# A Nanobody on a Bacterial Sialidase Surface: A Worked Example in Interface Design

The surface that this binder covers is formed largely by neighboring strands of the target, with loop residues at its margins. It mixes greasy side chains with charged ones, so a good partner must offer both nonpolar bulk and well-placed polar groups. The target is an exo-alpha-sialidase from Bacteroidota, possibly one domain of it; such enzymes remove terminal sialic acids from sugar chains. The binder is a nanobody, a single antibody domain that makes contact mainly through three loops, CDR1 to CDR3. The structures and the binding effects described here are all computed; none is measured.

Target sequence: MPIMINRGKEMLRISPKDSKKIEYSTNQGRTWIVRYSGSSNTGAFSDLMDAGKEILGTTDKGLYYSTNDGRTWICRKRG

Starting binder sequence: EVQLVESGGGLVQAGGSLRLSCVASGINVSLDFMAWYRQPPGNERDWVATIVDDLTYYADSVKGRFTVSRDNAKNTLYLQMNSLEPEDTATYYCWDLFRRIWGQGTLVTVSS

Here is the predicted structure of the unmutated complex.
């Protein structure tokens, strides 16, 4: 099951086709658009946690956070 | 090889408090990257809280009411739940973020 969070006006998920990518939907999951294409630094996501002002993402490289709705990700702690 | 066992759940009246425990066992156990999730009846698991080293994070629905902590000497993760509401009713799970290991869960029922 893909991991996703509902932020009201949009949903975010880990792409089921490529776990390095984060996708968003504005139509209740009918269509999904890539918001974050991934990088070797962030790695492959396994979880998303909606902490309000921050979104946390667990990857095989560590714990990352985003303050801009999943557009960019900063390392909180290497894993 | 690593196991997580939750306890401390039960029936509590609205406004009450419970403290959940998650005891980790196994070789080279570390509680540095841990989380609590909950699964309300008939729903999917929802994230509750995460603790990474000295940093703690909470879902908006529990901020100010729940506190995650740990005691490394006892290999135990805690979730202190105060001001409980009926919508907090769920099976609570601890989760090791990197090992990707769930505990068996402990049921919390909050009556109105």
């Amino acid at each position: 099951m893909p991991i996703m969070i509902n932020r009201g006006k949009e949903m975010l998920r880990i792409s089921p086709k490529d776990s390095k990518k984060i996708e968003y939907s504005t139509n209740q999951g009918r269509t999904w658009i890539v918001r974050y294409s991934g990088s070797s630094n962030t790695g492959a996501f396994s979880d998303l946690m909606d902490a309000g002002k921050e979104i946390l993402g667990t990857t095989d490289k560590g714990l990352y956070y985003s303050t801009n709705d999943g557009r960019t990700w900063i390392c909180r702690k290497r894993g | 090889e690593v196991q997580l066992v939750e306890s401390g759940g039960g029936l509590v009246q609205a406004g009450g408090s419970l403290r959940l425990s998650c005891v980790a066992s196994g070789i080279n156990v570390s509680l540095d990257f841990m989380a609590w999730y909950r699964q309300p009846p008939g729903n999917e698991r929802d994230w509750v809280a995460t603790i990474v080293d000295d940093l703690t994070y909470y879902a908006d629905s529990v901020k100010g009411r729940f506190t995650v902590s740990r005691d490394n000497a006892k290999n135990t993760l805690y979730l202190q739940m105060n001001s409980l509401e009926p919508e907090d009713t769920a099976t609570y799970y601890c989760w090791d973020l990197f090992r990707r290991i769930w505990g068996q869960g402990t049921l919390v029922t909050v009556s109105s």

Residues are numbered sequentially along each chain, not by an antibody scheme. In the starting model, the binder's Phe33 (CDR1) packs against the target's Lys77, and Asp53 (CDR2) forms a salt bridge with the same lysine. Also in CDR2, Val52 packs on the target's Leu63 and Lys77, Leu55 lies against Arg76, and Tyr57 covers Ala51 and Leu56 while hydrogen-bonding to Arg76. In CDR3, Leu97 meets the target's Thr58, Phe98 meets Gly62 and Gly79, and Arg100 hydrogen-bonds to Ser46. From the binder's framework, Trp47 packs on the target's Met49, Asp50 and Ala51, Tyr37 hydrogen-bonds to Asp47, and the side chain of Lys63 hydrogen-bonds to the backbone of Ala51. This design is the first baseline.

Variant 1. Summed up in a word, the predicted effect of alanine in place of Asp53, phenylalanine in place of Tyr57 and asparagine in place of Tyr58, all in CDR2, is "worse", and by a wide margin. The baseline stands. Asp53 pairs with the target's Lys77, Tyr57 covers Ala51 and Leu56 and hydrogen-bonds to Arg76, and Tyr58 only grazes Ala51. The variant gives no dependable model, so its new contacts cannot be described. Alanine has no charge to offer Lys77 and phenylalanine no hydroxyl for Arg76, which may explain the loss, though the three mutations cannot be separated.

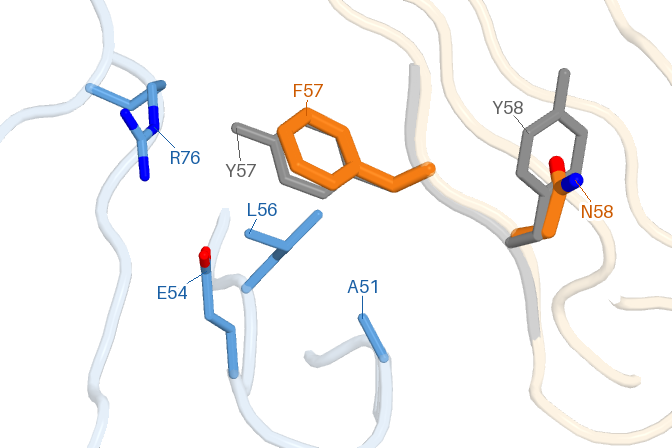
Old side chains in gray and new ones in orange, for phenylalanine in place of Tyr57 and asparagine in place of Tyr58, laid onto the earlier pose with the target's Ala51, Glu54, Leu56 and Arg76 in blue. Dashes in these pictures mark polar contacts in a single prediction; the text counts only contacts that most of the models share.

Variant 2. What tyrosine in place of Phe33 (CDR1) and serine in place of Thr50 (CDR2) produce, where the target is concerned, is much weaker predicted binding. Neither mutation is kept. Phe33 packs on the target's Lys77, while Thr50 has only a light touch on Met49. The mutated binder cannot be placed reliably on the target. Tyrosine adds a polar hydroxyl and serine removes a methyl group; either small change might matter, but this pair does not show which.

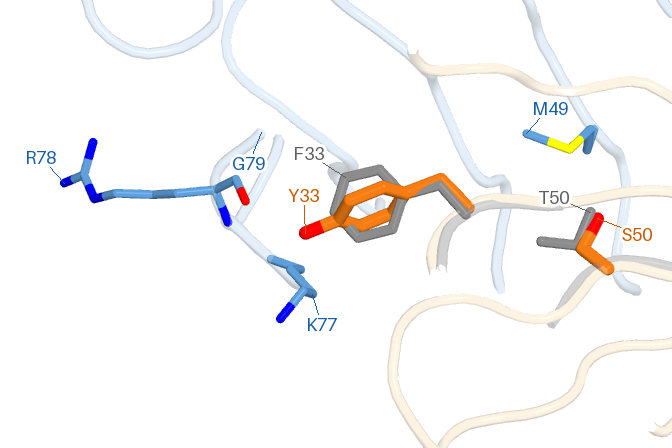
Tyrosine in place of Phe33 and serine in place of Thr50, laid onto the earlier pose, with the target's Met49, Lys77, Arg78 and Gly79.

Variant 3. The form of the binder with methionine in place of Phe33, serine in place of Asp53 and aspartate in place of Tyr57 is predicted to grip the target far less tightly. The baseline is unchanged. Two of the three altered residues, Phe33 and Asp53, meet the target's Lys77, and the third, Tyr57, covers Ala51 and Leu56. The model of the variant is too uncertain to read contacts from. A plausible reason is that serine gives up the charge facing Lys77 while aspartate puts a small charged group where an aromatic ring covered nonpolar side chains.

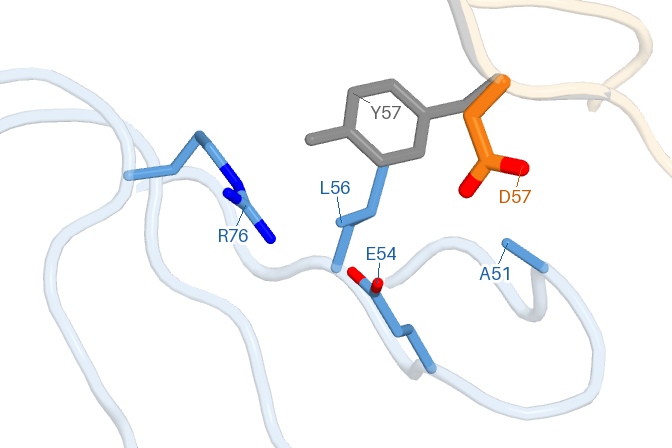
Aspartate in place of Tyr57, laid onto the earlier pose, with the target's Ala51, Glu54, Leu56 and Arg76.

Variant 4. The binder with lysine in place of Arg100 (CDR3) should, by prediction, bind the target more avidly than the baseline. Lys100 is therefore carried forward. The contacts do not readily explain the gain: Arg100 hydrogen-bonds to the target's Ser46, whereas Lys100 only brushes it. Positive charge is kept, and the binder's Phe98 now also packs on the target's Thr58, which may compensate.

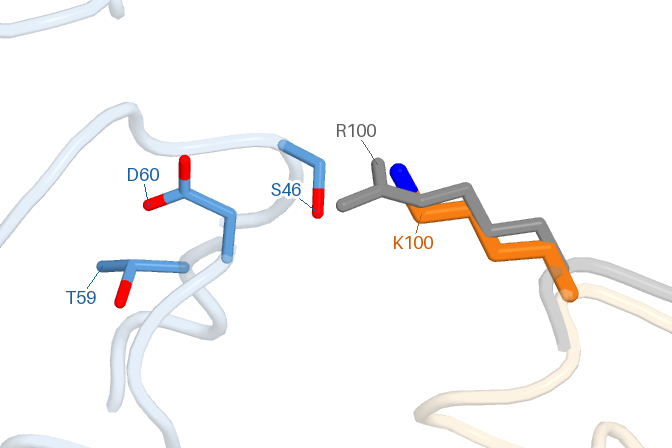
Lysine in place of Arg100, with the target's Ser46, Thr59 and Asp60.

Variant 5. Following a single mutation, methionine in place of Tyr57, the target is predicted to be bound much worse than by the baseline, which keeps its tyrosine. Tyr57 packs on the target's Ala51 and Leu56 and hydrogen-bonds to Arg76. With methionine no trustworthy pose emerges. Methionine is nonpolar enough for the first task but cannot hydrogen-bond to Arg76 as tyrosine does, and that may be costly in this setting, with Phe33 in CDR1.

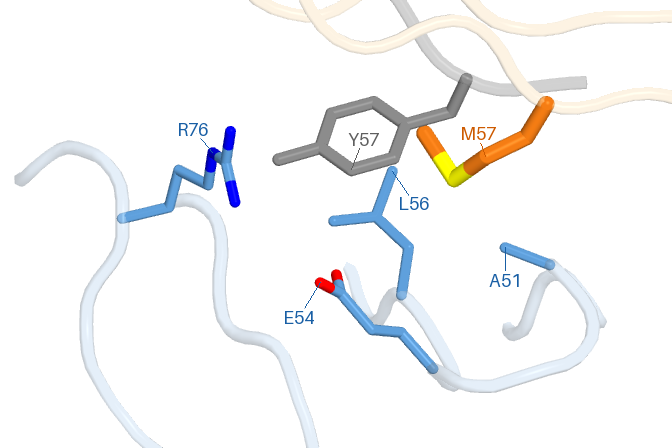
Methionine in place of Tyr57, with the target's Ala51, Glu54, Leu56 and Arg76.

Variant 6. In a word, the predicted effect of serine in place of Asn28 (CDR1) is "neutral". The baseline keeps Asn28. Neither side chain has a lasting contact with the target, which fits the flat result. One contact elsewhere disappears, that of the binder's Trp95 with the target's Met1, with no evident penalty.

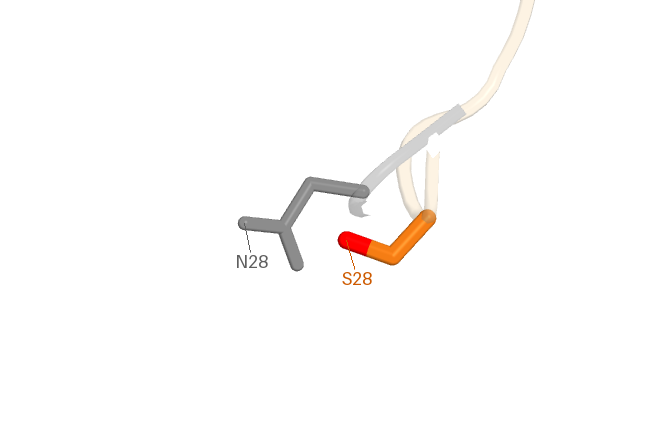
Serine in place of Asn28, where no target residue is close enough to be drawn.

Variant 7. What methionine in place of Tyr57 and phenylalanine in place of Tyr58 produce, where the target is concerned, is much weaker predicted binding. Both are dropped. Tyr57 has the larger role, on the target's Ala51, Leu56 and Arg76; Tyr58 lightly touches Asp50 and Ala51. Again the binder's placement cannot be trusted. Variant 5 shows that methionine at position 57 is enough for a large predicted loss in this baseline, so nothing here need be blamed on Phe58.

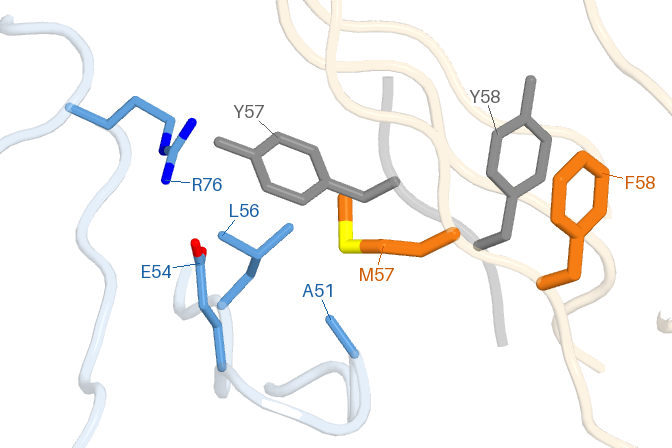
Methionine in place of Tyr57 and phenylalanine in place of Tyr58, with the target's Ala51, Glu54, Leu56 and Arg76.

Variant 8. The form of the binder with tyrosine in place of Phe33, asparagine in place of Asp53 and glutamine in place of Leu55 is predicted to grip the target far less tightly. The baseline remains as it is. Phe33 and Asp53 both engage the target's Lys77, and Leu55 packs on Arg76. The new arrangement is left unresolved. Asparagine is close to aspartate in size but lacks its charge, so a lost salt bridge is a likely contributor; the share of the other two is unknown.

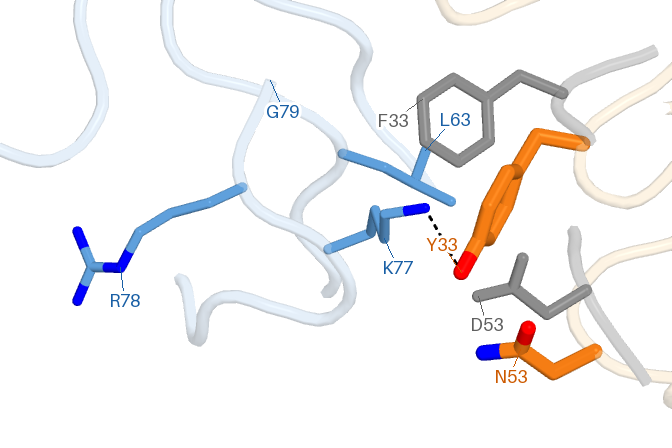
Tyrosine in place of Phe33 and asparagine in place of Asp53, with the target's Leu63, Lys77, Arg78 and Gly79.

Variant 9. The binder with glutamate in place of Asp53, asparagine in place of Leu55 and arginine in place of Lys100 should bind the target far less avidly than the baseline, according to the prediction. None of the three is adopted. Asp53 pairs with the target's Lys77, Leu55 packs on Arg76, and Lys100 just reaches Ser46. No settled pose is available for comparison. Glutamate keeps the negative charge but is longer, so charge alone may not suffice at position 53, although the polar asparagine and the returning arginine cloud the point.

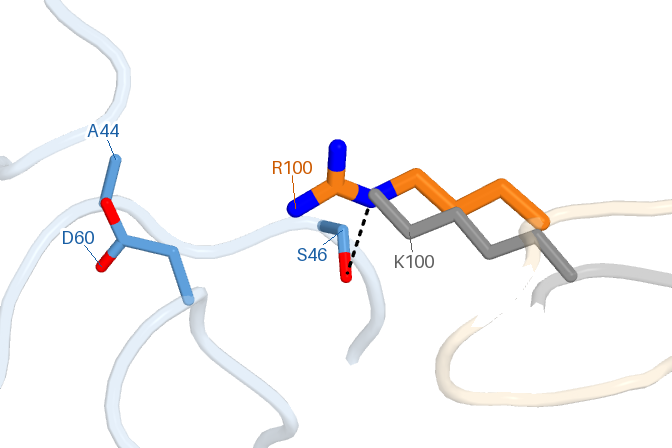
Arginine in place of Lys100, with the target's Ala44, Ser46 and Asp60.

Variant 10. Following glutamate in place of Leu55 and arginine in place of Lys100, the target is predicted to be bound worse than by the baseline, though not drastically so. The baseline holds. Leu55 packs on the target's Arg76, but Glu55 finds no steady partner, despite a charge opposite to that of the arginine. Arg100 regains its hydrogen bond to Ser46, and the binder's Tyr57 now packs on Arg76. Since variant 4 favors lysine over arginine at position 100, that reversal may account for some or all of the decline.

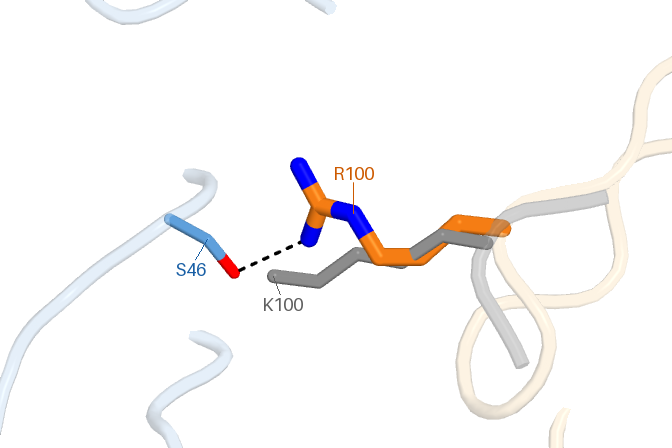
Arginine in place of Lys100, with the target's Ser46.

Variant 11. Summed up in a word, the predicted effect of proline in place of Phe33 and methionine in place of Tyr57 is "better", and by a wide margin. Both enter the baseline. Pro33 packs on the target's Leu63 as well as Lys77. Met57 gives up the hydrogen bond to Arg76 but covers Ala51, Glu54 and Leu56. Elsewhere in the binder, Val52 gains Arg76, and Leu97 and Phe98 gain Leu63, while Asp53 stops packing on Lys77 and Phe98 leaves Thr58. Because methionine alone fails in variant 5, proline appears to make the difference in its company, perhaps by being compact and nonpolar next to Leu63. Proline beside Tyr57 is untested.

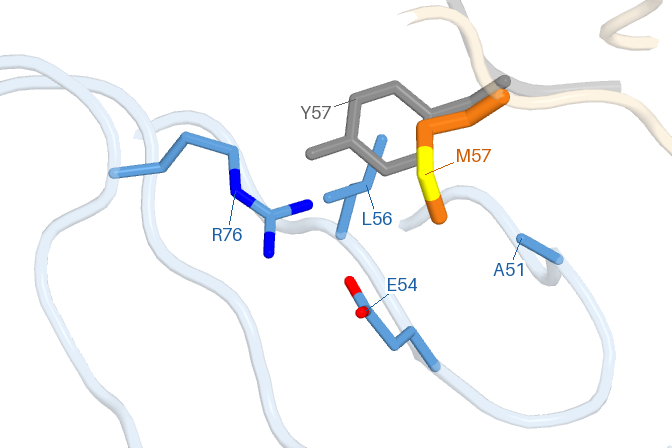
Methionine in place of Tyr57, with the target's Ala51, Glu54, Leu56 and Arg76.

Variant 12. What glycine in place of Pro33 produces, where the target is concerned, is much weaker predicted binding. Proline stays. It packs on the target's Leu63 and Lys77, and the glycine version cannot be modelled with any assurance. Glycine has no side chain to cover those residues and is more flexible than proline; either property could explain the loss.

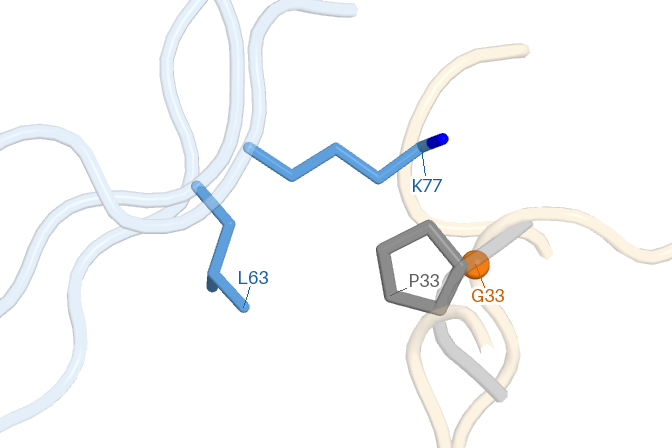
Glycine in place of Pro33, with the target's Leu63 and Lys77.

Variant 13. The form of the binder with serine in place of Asn28, threonine in place of Ser30 and phenylalanine in place of Tyr58 is predicted to grip the target just as tightly. The baseline is retained. Positions 28 and 30, in CDR1, have no steady contact before or after, and position 58 lightly touches the target's Asp50 and Ala51 with either residue. The hydroxyl of Tyr58 therefore seems dispensable here.

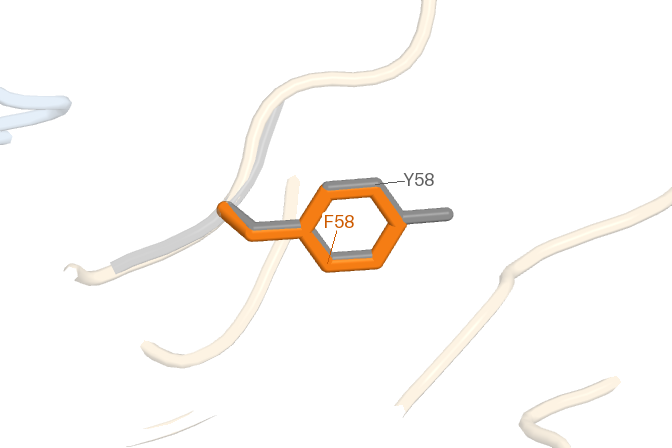
Phenylalanine in place of Tyr58, where no target residue is close enough to be drawn.

Variant 14. The binder with threonine in place of Ser30 should bind the target as avidly as the baseline, on the model's estimate. Ser30 is kept. Neither residue has a lasting contact with the target, so an added methyl group at this point has little to act on.

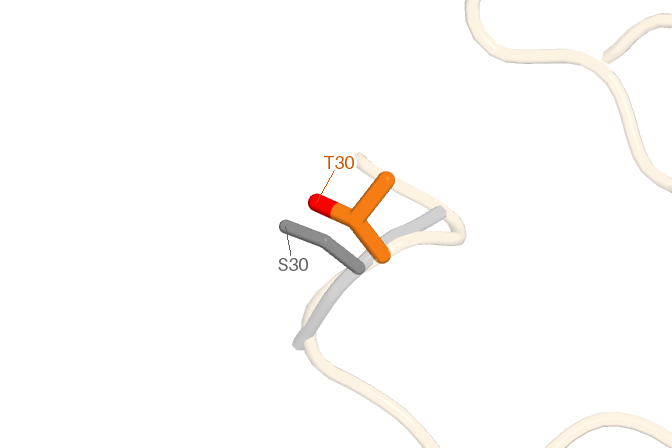
Threonine in place of Ser30, where no target residue is close enough to be drawn.

Variant 15. Following tyrosine in place of Pro33 and tyrosine in place of Ala59 (CDR2), the target is predicted to be bound much worse than by the baseline, which carries on unaltered. Pro33 packs on the target's Leu63 and Lys77, and Ala59 lies at the edge of Asp50. The variant's position on the target is unclear. Both mutations replace a small residue with a large aromatic one, so crowding is a reasonable suspicion, but the two are not tested apart.

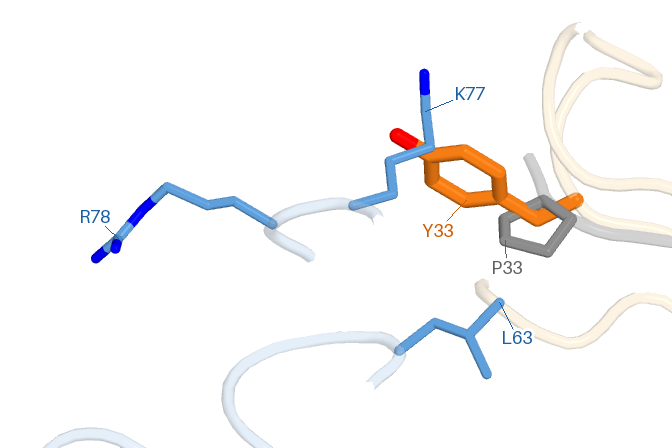
Tyrosine in place of Pro33, laid onto the earlier pose, with the target's Leu63, Lys77 and Arg78.

Variant 16. In a word, the predicted effect of serine in place of Asn28, alanine in place of Val29 (CDR1) and phenylalanine in place of Tyr58 is "better". All three join the baseline. None of them gains a direct contact of note; Phe58 still only skims the target's Ala51. The visible change is at the binder's Asp32, which now forms a salt bridge with Lys77, while Pro33 keeps Leu63 but leaves that lysine. Serine 28 and phenylalanine 58 also occur in the neutral variant 13, so Ala29 is the likeliest source of the gain, perhaps by letting CDR1 resettle, but it is never tested alone.

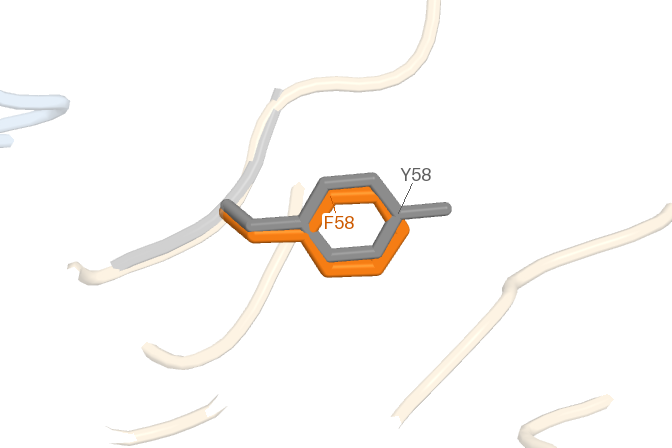
Phenylalanine in place of Tyr58, where no target residue is close enough to be drawn.

Variant 17. What arginine in place of Pro33, leucine in place of Val52 and valine in place of Leu97 produce, where the target is concerned, is much weaker predicted binding. The baseline is kept. Here the whole pose shifts. The side chain of Arg33 hydrogen-bonds to the backbone of the target's Gly79, Leu52 keeps Leu63 but loses Arg76 and Lys77, and Val97 trades Met49 and Leu63 for Thr58. The binder's Tyr37 gains Ile3 and Asp47, but Asp32 loses its salt bridge with Lys77, and Thr50 loses Leu56. Placing a positive arginine in a region that already holds the target's Lys77 may be unfavorable, though the contributions cannot be divided.

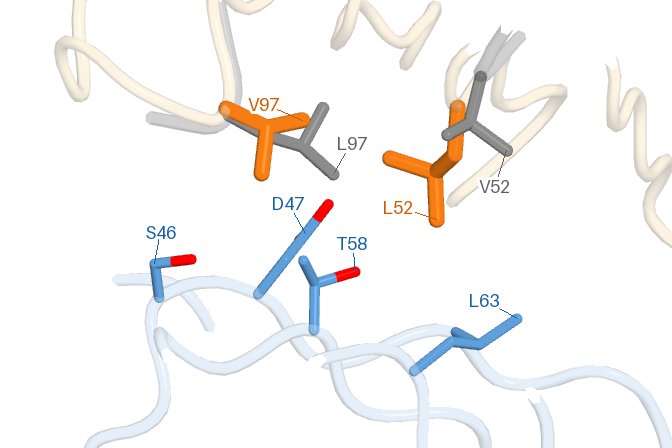
Valine in place of Leu97 and leucine in place of Val52, with the old binder laid onto the new pose and the target's Ser46, Asp47, Thr58 and Leu63.

Variant 18. The form of the binder with asparagine in place of Asp53, threonine in place of Leu55 and asparagine in place of Leu97 is predicted to grip the target far less tightly. None of these is taken up. Asp53 has its salt bridge with the target's Lys77, Leu55 packs on Arg76, and Leu97 packs on Met49 and Leu63. The resulting contacts cannot be assigned. One charge and two greasy side chains are lost together, which may well explain the size of the drop.

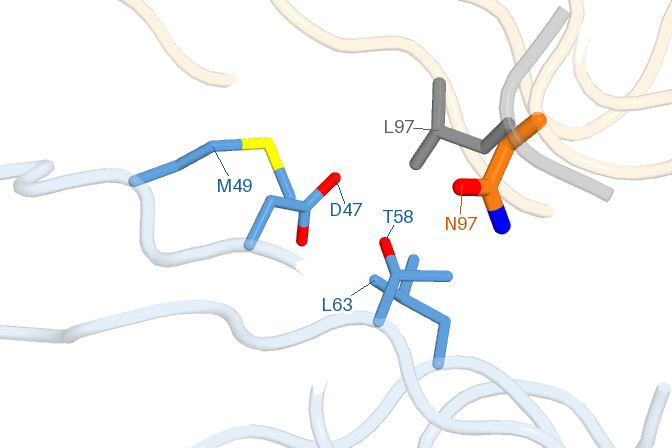
Asparagine in place of Leu97, laid onto the earlier pose, with the target's Asp47, Met49, Thr58 and Leu63.

Variant 19. The binder with serine in place of Thr50 should bind the target far less avidly than the baseline, again as a prediction. Threonine stays. It packs on the target's Leu56, and no firm pose is found for the serine version. The mutation removes one methyl group, so lost nonpolar contact is the natural suggestion, yet so large an effect from so small a change is not fully explained.

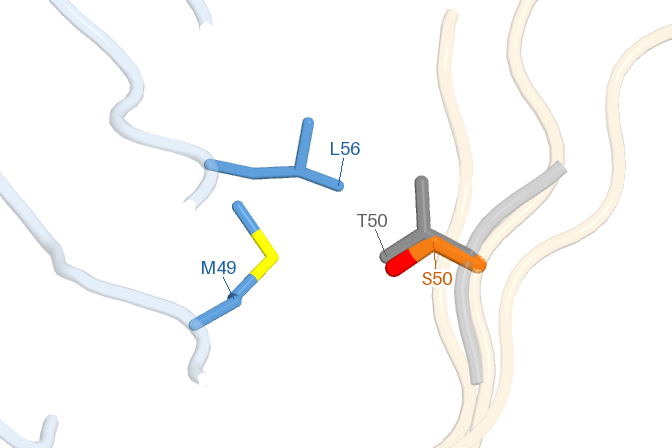
Serine in place of Thr50, laid onto the earlier pose, with the target's Met49 and Leu56.

The best design overall is therefore the baseline set by variant 16. It differs from the starting binder by six mutations: Ser28, Ala29, Pro33, Met57, Phe58 and Lys100. It is predicted to bind far better than the start.

Final binder sequence: EVQLVESGGGLVQAGGSLRLSCVASGISASLDPMAWYRQPPGNERDWVATIVDDLTMFADSVKGRFTVSRDNAKNTLYLQMNSLEPEDTATYYCWDLFRKIWGQGTLVTVSS

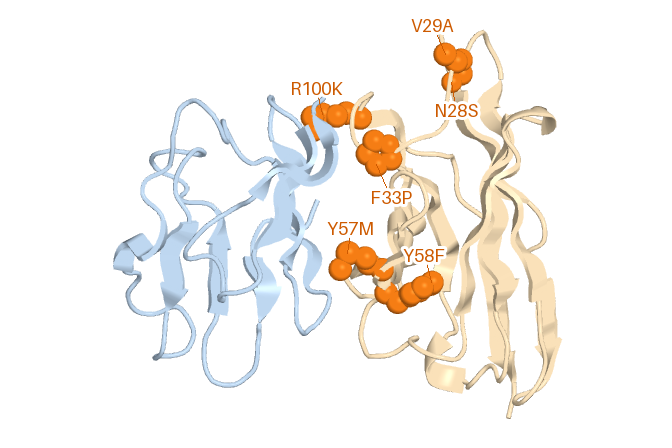
The whole final complex, with the target in pale blue, the binder in pale orange, and the side chains that differ from the start as orange spheres.

What does this target want from a binder? The predictions favor negative charge facing the target's Lys77. In the final model Asp32 and Asp53 both form salt bridges with it. Every replacement of Asp53, whether alanine, serine, asparagine or glutamate, accompanies a large predicted loss, but always alongside other mutations, so the case is strong rather than proven.

Around the target's Leu63, they favor compact, nonpolar side chains. Proline suits position 33 when methionine is at 57; glycine there is clearly unfavorable, and tyrosine and arginine fare badly in company. Val52 and Leu97 also cover Leu63, and the variants that alter them do poorly, though never singly. Thr50, against Leu56, is best left alone.

Position 57 wants a side chain that covers Ala51 and Leu56, but its best residue depends on position 33: methionine fails beside phenylalanine and succeeds beside proline. Leu55, on Arg76, is best kept nonpolar, as polar or charged replacements appear only in losing combinations. At position 100, lysine is preferred to arginine, for reasons the contacts leave open.

Positions 28, 30 and 58 tolerate the small changes tried. Trp47, Lys63 and Phe98 make substantial contacts but are never mutated, so their importance is inferred from the model alone. The broadest caution is to avoid removing charge near Lys77, placing polar groups over the greasy patch, or judging a mutation without regard to its neighbors.